Biochemist: The target is a DUF1413 domain-containing protein from a Hyphomicrobiales bacterium: MDQNETEKLRKAIAQRPEGQFHLSDLYGEEWDQICIGDKVKLGNAFQKAVASNEFENVEDTGEKHDGGRVYVKGGQD

The starting binder is a nanobody, numbered sequentially along its chain: QVQLVESGGGSVQAGGSLRLSCAASGSNIKILSAGWYRQAPGKQRELVAAINSGGVPKYADFVKGRFTISRDNAKNTVYLQMNSLKPEDTAVYYCKARILPLGPDLSTKTYWGQGTQVTVSS

Computed backbone of the complex, before any changes:
């Protein structure tokens, strides 16, 4: 995932309340304009970036709800 | 009700080893991320090691390859293998973990253990 995409996602995460989210929530209505193959690539890239601690206060639950992997934005600590 | 219970502390000679355990009690829960912190008398609590939900570790610089953090998800337990212990490692060691209750509402919370004493004699 390139630097511009990472920074875009960091900004989207920063604007979210604490709690659960899907990657699609970070893209909003733009998500529906992305082809399925690119959605899969984005999903895999985001999962790897979270695992590499590239996103502060984001944790991968490893759970799938509503057709997507669930992430959590936590508070400070 | 979720609790973190540390064990494995004690007294050892310099150069010795200890293995700390942190078990999360509770039904239908998952440890997302966890870490070990330590606090010596008169000092601030400091990060020793952390491990994320994918099992990727992070260590403080002072660890210098002497400690290894690991996890056993089936037992909801996080470990700290401490080798080549030095007197300056003497401290109370605390477990911290973010816990996910499994179910329809995936709300997480961070817990601290009550600590386990590690004493390293010269």
């Amino acid at each position: 995932m390139d630097q511009n995409e990472t920074e875009k996602l960091r900004k989207a995460i920063a604007q979210r309340p604490e709690g659960q989210f899907h990657l699609s929530d970070l893209y909003g209505e733009e998500w529906d304009q992305i082809c399925i193959g690119d959605k899969v690539k984005l999903g895999n890239a985001f999962q790897k970036a979270v695992a590499s601690n590239e996103f502060e206060n984001v944790e991968d639950t490893g759970e799938k709800h509503d057709g997507g992997r669930v992430y959590v934005k936590g508070g400070q600590d | 009700q979720v609790q973190l219970v540390e064990s494995g502390g004690g007294s050892v000679q310099a150069g010795g080893s200890l293995r700390l355990s942190c078990a999360a009690s509770g039904s239908n829960i998952k440890i997302l991320s966890a870490g070990w912190y330590r606090q010596a008398p008169g000092k601030q609590r400091e990060l020793v090691a952390a491990i994320n939900s994918g099992g990727v570790p992070k260590y403080a610089d002072f660890v210098k390859g002497r400690f290894t953090i690991s996890r056993d998800n089936a037992k909801n337990t996080v470990y700290l293998q401490m080798n080549s212990l030095k007197p300056e490692d003497t401290a109370v060691y605390y477990c911290k973990a973010r816990i996910l209750p499994l179910g329809p509402d995936l709300s997480t919370k961070t817990y601290w253990g009550q600590g386990t004493q590690v004493t390293v004699s010269s």

How does it sit?

Structural biologist: Every structure and binding effect here is a computed prediction, not a measurement. In the binder's CDR1, Lys30 forms a salt bridge with target Glu63 and hydrogen-bonds to the Thr61 backbone, Leu32 rests on Glu59 and Thr61, and Ser33 hydrogen-bonds to Glu59. In CDR2, Asn52 and Ser53 bond to the target backbone at Ala51 and Asp60, respectively. CDR3 reaches target Asp77 with Lys96, Glu59 with Arg98, Thr61 with Leu100, Glu63 with Leu102 and Val72 with Thr108, while its Leu106 lies against Gln20, His65 and Val70.

Biochemist: Call the best design so far the template, with every change made on the binder. How does p.Pro101Arg rank against the start?

Structural biologist: Above it, in the prediction, so this becomes the template. Neither residue at this CDR3 position holds a steady target contact, so contacts don't explain the gain.

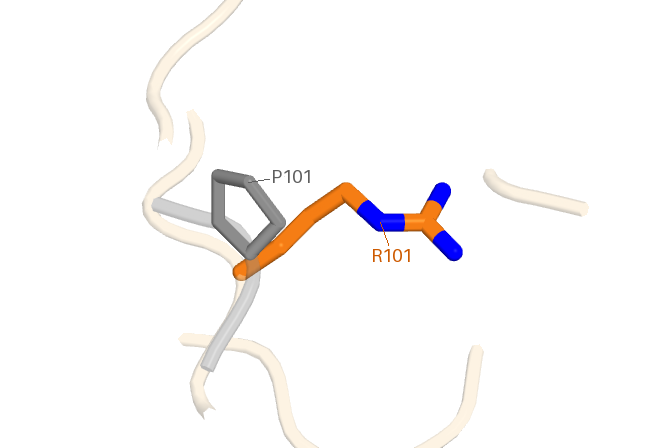
p.Pro101Arg, with no target residue near enough to draw; close-ups show the old side chain in gray, the new in orange and target residues in blue. Here and below, any dashes link polar atoms that lie close in one sampled model; the description keeps to bonds found in a majority of the models.

Biochemist: Is p.Ser33Lys an improvement?

Structural biologist: Yes, a predicted improvement, and it is kept. Serine's hydrogen bond to target Glu59 gives way to lysine lying against that residue, while binder Ser53 gains hydrogen bonds to Glu59. A long, positive side chain plausibly suits this acidic patch.

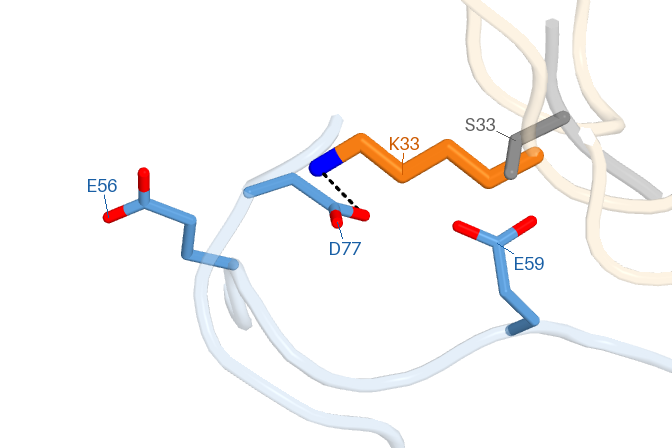
p.Ser33Lys with target Glu56, Glu59 and Asp77.

Biochemist: Does p.Ser53Arg + p.Leu106Ile damage the interface?

Structural biologist: Yes, predicted binding suffers badly, and the template stays. Ser53 bonds to target Glu59 and Asp60, and Leu106 touches Gln20, Glu63, His65 and Val70, but the mutant cannot be placed reliably. Arginine's bulk or isoleucine's branching could be responsible; the pair doesn't separate them.

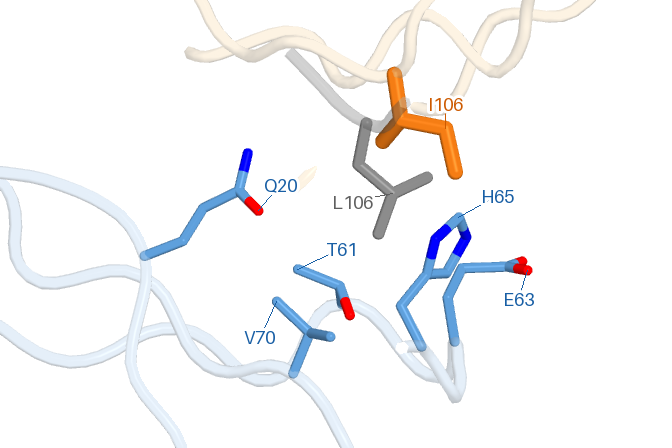
p.Leu106Ile laid onto the earlier design's pose, with target Gln20, Thr61, Glu63, His65 and Val70.

Biochemist: With p.Leu100Ile, would the binder hold on more firmly?

Structural biologist: No, less firmly, the model says, so leucine stays. Both side chains rest on target Thr61, but binder Leu106 loses touch with Glu63. Branching closer to the backbone may disturb how CDR3 settles.

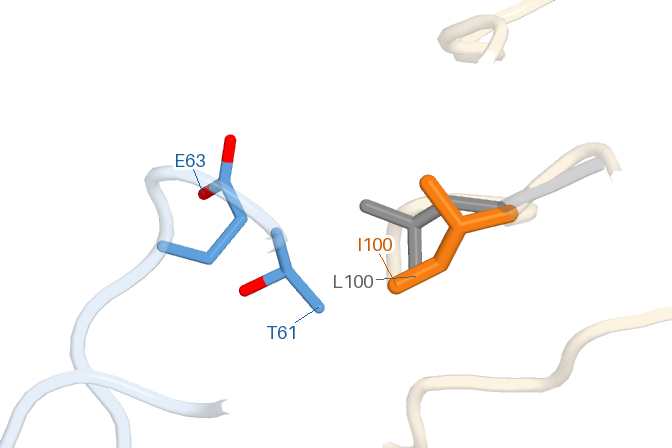
p.Leu100Ile with target Thr61 and Glu63.

Biochemist: Is p.Gly103Arg favourable or unfavourable?

Structural biologist: Neither; it is predicted to be neutral and isn't kept. Glycine only grazes target His65, and arginine finds no lasting partner. Binder Thr108 picks up contact with target Val72, to no evident benefit.

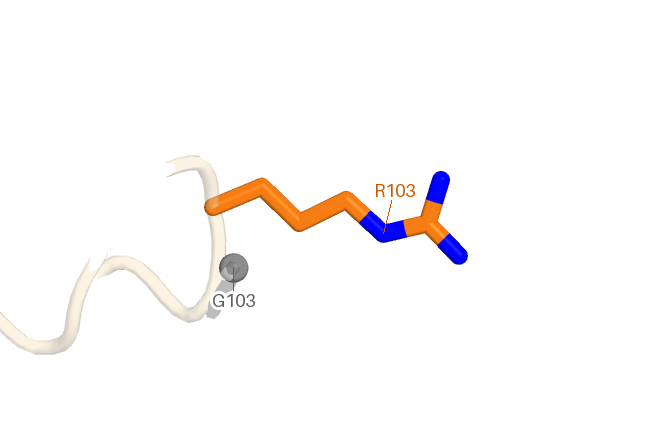
p.Gly103Arg, with no target residue near enough to draw.

Biochemist: Where does p.Lys109Arg rank?

Structural biologist: Level with the template in predicted binding, so lysine remains. The change preserves the charge at a CDR3 position where neither residue engages the target steadily.

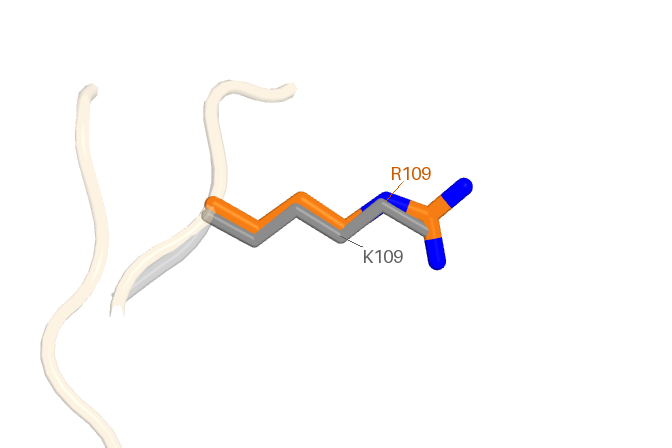
p.Lys109Arg, with no target residue close enough to show.

Biochemist: Does p.Leu32Ile improve binding?

Structural biologist: No, it is a large predicted regression and is dropped. Both residues lie against target Glu59 and Thr61, so the contacts don't account for it. Perhaps isoleucine's branched shape fits poorly against that strand.

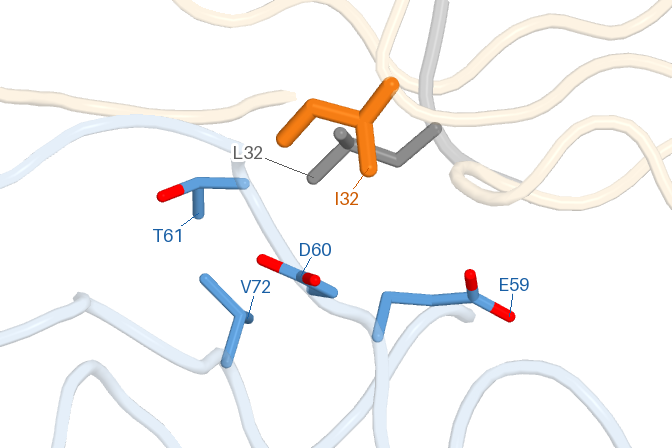
p.Leu32Ile with target Glu59, Asp60, Thr61 and Val72.

Biochemist: Would p.Asp105Tyr harm the interface?

Structural biologist: No, predicted binding holds, though without a gain the template stays. Neither the acid nor the aromatic ring makes a persistent target contact from this part of CDR3.

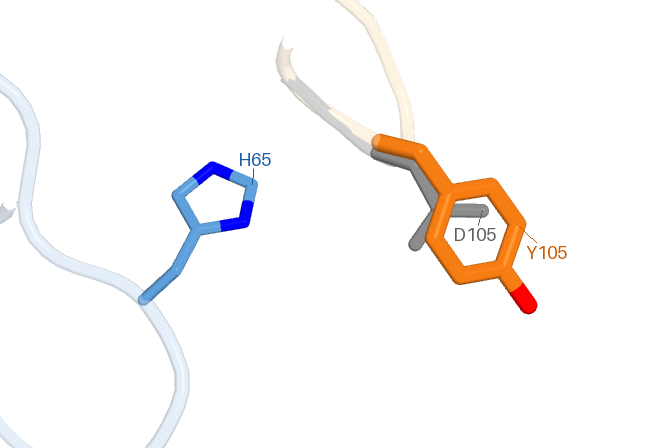
p.Asp105Tyr with target His65.

Biochemist: Would p.Leu106Tyr give a firmer hold?

Structural biologist: No, a weaker one is predicted, and leucine is retained. Leucine covers target Glu63, His65 and Val70, with a backbone hydrogen bond to Gln20. Tyrosine loses that bond, reaches Thr61 and Val72, and hydrogen-bonds to Glu63 and His65, but the pose shifts.

Other CDR3 contacts appear, including a salt bridge from binder Arg98 to target Asp77. Meanwhile binder Lys30 loses target Thr61 and Glu63, and Lys33 leaves Glu59. The larger ring seems to gain its contacts at CDR1's expense.

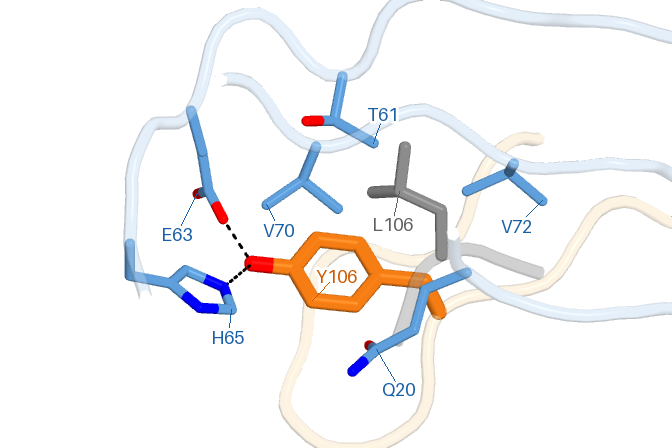
p.Leu106Tyr, with the old binder laid onto the new pose, beside target Gln20, Thr61, Glu63, His65, Val70 and Val72.

Biochemist: What is the verdict on p.Arg98Leu + p.Asp105Glu?

Structural biologist: Favourable, by prediction, and both enter the template. Arg98 by now just leans on target Val72; leucine lightly brushes Glu59, Val72 and Gly74. Position 105 has no steady contact either way. Elsewhere, binder Leu32 gains target Val72, and Lys33 and Asn52 gain hydrogen bonds to the backbones of Gly75 and Val50, respectively. A smaller, uncharged residue at 98 may let its neighbours settle, but neither change can be credited alone.

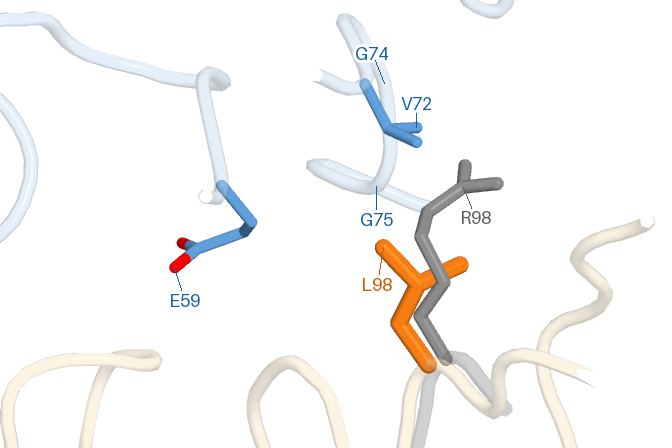
p.Arg98Leu with target Glu59, Val72, Gly74 and Gly75.

Biochemist: How does p.Lys109Arg rank on this template?

Structural biologist: Level again in the prediction, and it isn't adopted. Both side chains still lack a stable target partner.

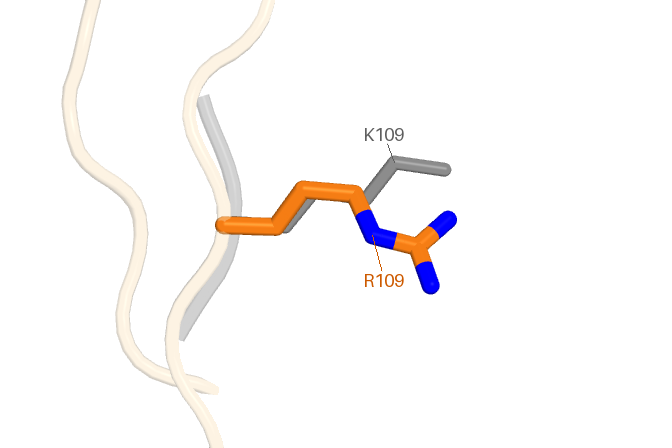
p.Lys109Arg, with no target residue in drawing range.

Biochemist: Is p.Lys33Arg + p.Lys96Gln an improvement?

Structural biologist: No, predicted binding is neither better nor worse, so both lysines stay. Arg33 still lies against target Glu59, adds a salt bridge to it, and trades lysine's hold on Gly75 for a bond to the Gly74 backbone. Gln96 loses lysine's hydrogen bond to the target's Gln76 backbone. A gain and a loss may cancel, or both may be minor.

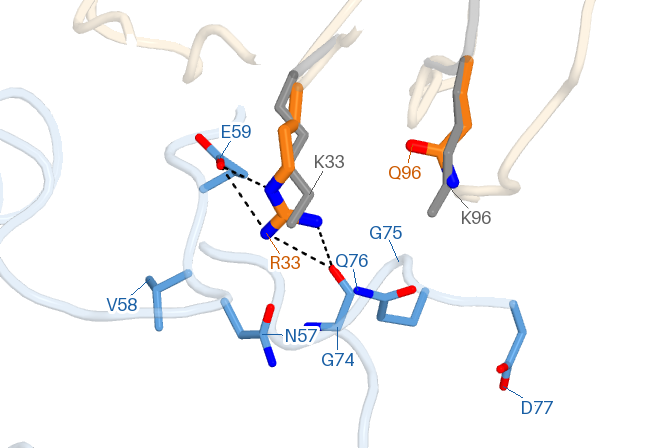
p.Lys33Arg + p.Lys96Gln with target Glu59 and Gly74 through Asp77.

Biochemist: Does p.Ser53Pro damage the interface?

Structural biologist: Yes, binding is expected to suffer, so serine stays. It hydrogen-bonds to target Glu59 and the Asp60 backbone, whereas proline, lacking both a hydroxyl and a backbone NH, only skims them. Binder Leu98 gains contact with Glu59, but Leu32 loses Glu59 and Val72, and Lys33 loses its bond to Gly75. Serine's bonds probably help seat CDR1 too.

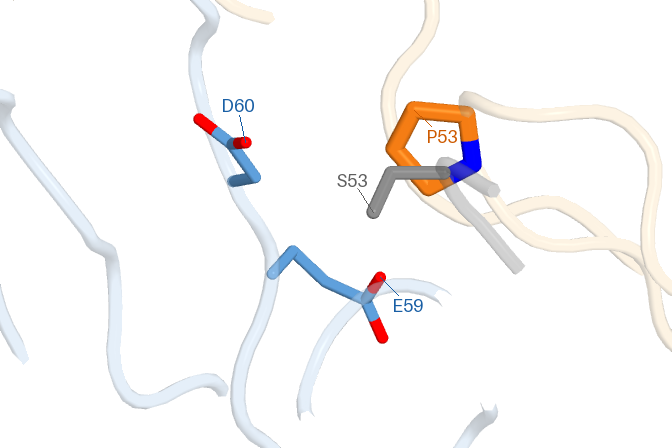
p.Ser53Pro with target Glu59 and Asp60.

Biochemist: Would the binder grip more firmly with p.Val56Ser?

Structural biologist: No, about as firmly as before in the model, and valine is retained. This CDR2 residue exchanges packing against target Ser52 and Asn53 for a hydrogen bond to the Ala51 backbone, while binder Lys58 comes to rest on Asn53. It looks like an even trade.

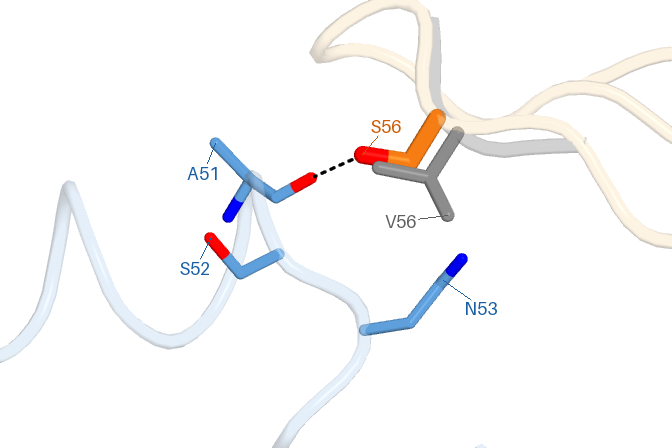
p.Val56Ser with target Ala51, Ser52 and Asn53.

Biochemist: Is p.Leu106His favourable or unfavourable?

Structural biologist: Unfavourable, as computed, so it is set aside. The backbone hydrogen bond to target Gln20 survives, but leucine's packing against Glu63 and Val70 disappears. A flat, polar ring is probably a poor substitute for an aliphatic side chain here.

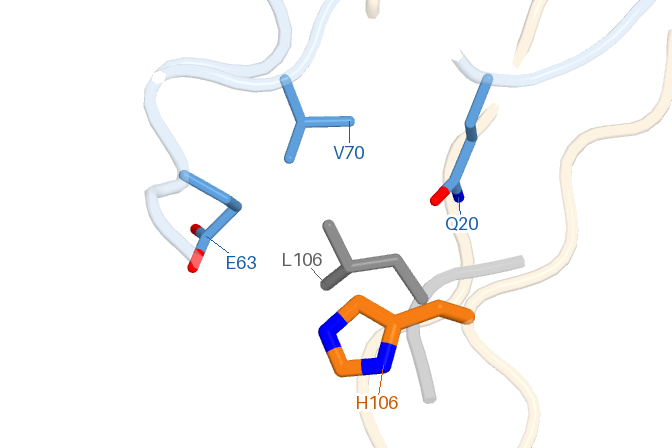
p.Leu106His with target Gln20, Glu63 and Val70.

Biochemist: How does p.Leu98Phe rank?

Structural biologist: Above the template in predicted binding, and it is carried forward. Where leucine only brushes the target, phenylalanine lies against Val72, Gly74 and Gly75. Glycines leave the backbone exposed, which can suit a flat ring. That apparently outweighs binder Leu32 losing Val72 and Lys33 losing its bond to Gly75.

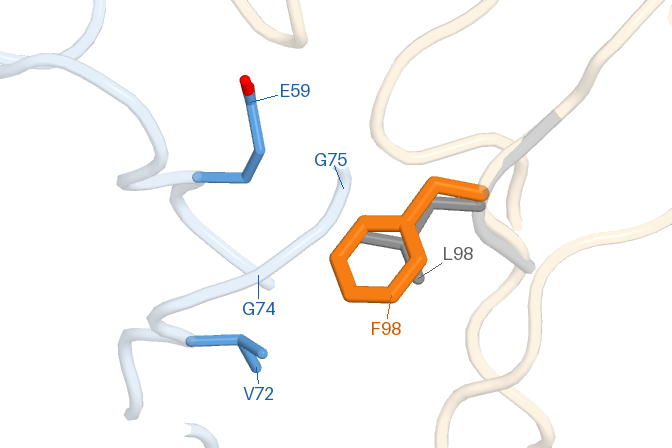
p.Leu98Phe with target Glu59, Val72, Gly74 and Gly75.

Biochemist: Does p.Asn52Lys improve binding?

Structural biologist: No, it is a predicted regression, and asparagine stays. Lysine keeps contact with target Asn53, forms a salt bridge with Glu59 and bonds to the Val58 backbone, but gives up asparagine's hydrogen bonds to the Val50 and Ala51 backbones. The short amide's fit against that helix seems worth more than another positive charge near Glu59.

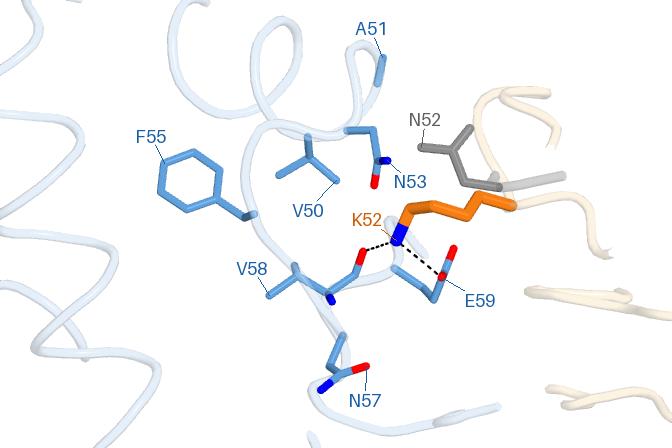
p.Asn52Lys with target Val50, Ala51, Asn53, Val58 and Glu59.

Biochemist: Which design comes out best overall?

Structural biologist: The one carrying p.Ser33Lys + p.Arg98Phe + p.Pro101Arg + p.Asp105Glu. Its predicted binding is far better than the start's, and its interface is modelled with confidence. Its sequence is: QVQLVESGGGSVQAGGSLRLSCAASGSNIKILKAGWYRQAPGKQRELVAAINSGGVPKYADFVKGRFTISRDNAKNTVYLQMNSLKPEDTAVYYCKAFILRLGPELSTKTYWGQGTQVTVSS

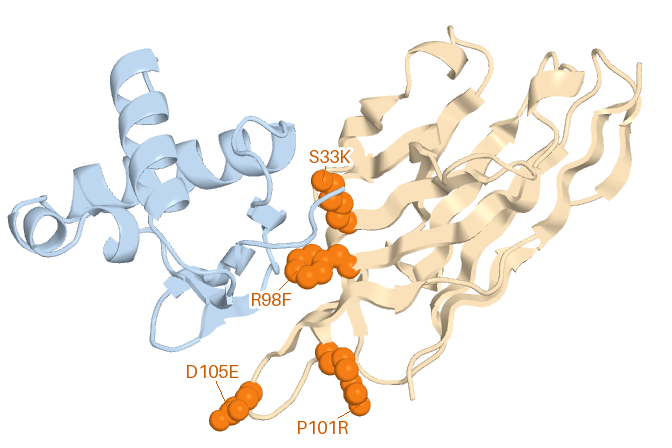
The final complex, with the target in pale blue, the binder in pale orange and side chains that differ from the start as orange spheres.

Biochemist: So what does this target want from a binder?

Structural biologist: The predictions favour a close fit around the target's strand residues Glu59 to Glu63. That means leucine at binder positions 32 and 100, a small hydrogen-bonding serine at 53, and a long, positive side chain at 33, where lysine ends up against Glu59 and paired with Asp77. Binder Lys30 and Lys58 also form salt bridges, with Glu63 and Asp77 respectively, though neither is varied.

Around that core, they favour an aromatic ring at binder position 98 over target Val72, Gly74 and Gly75, leucine at 106 against Glu63, His65 and Val70, and asparagine at 52 for the helix backbone. Binder positions 56, 103, 105 and 109 tolerate the changes tried, and arginine at 101 helps for reasons the contacts don't reveal.

They argue against isoleucine at 32 or 100, proline at 53, polar rings at 106 and lysine at 52. Even on this acidic surface, a new salt bridge is no guarantee of better predicted binding when it displaces contacts that already fit.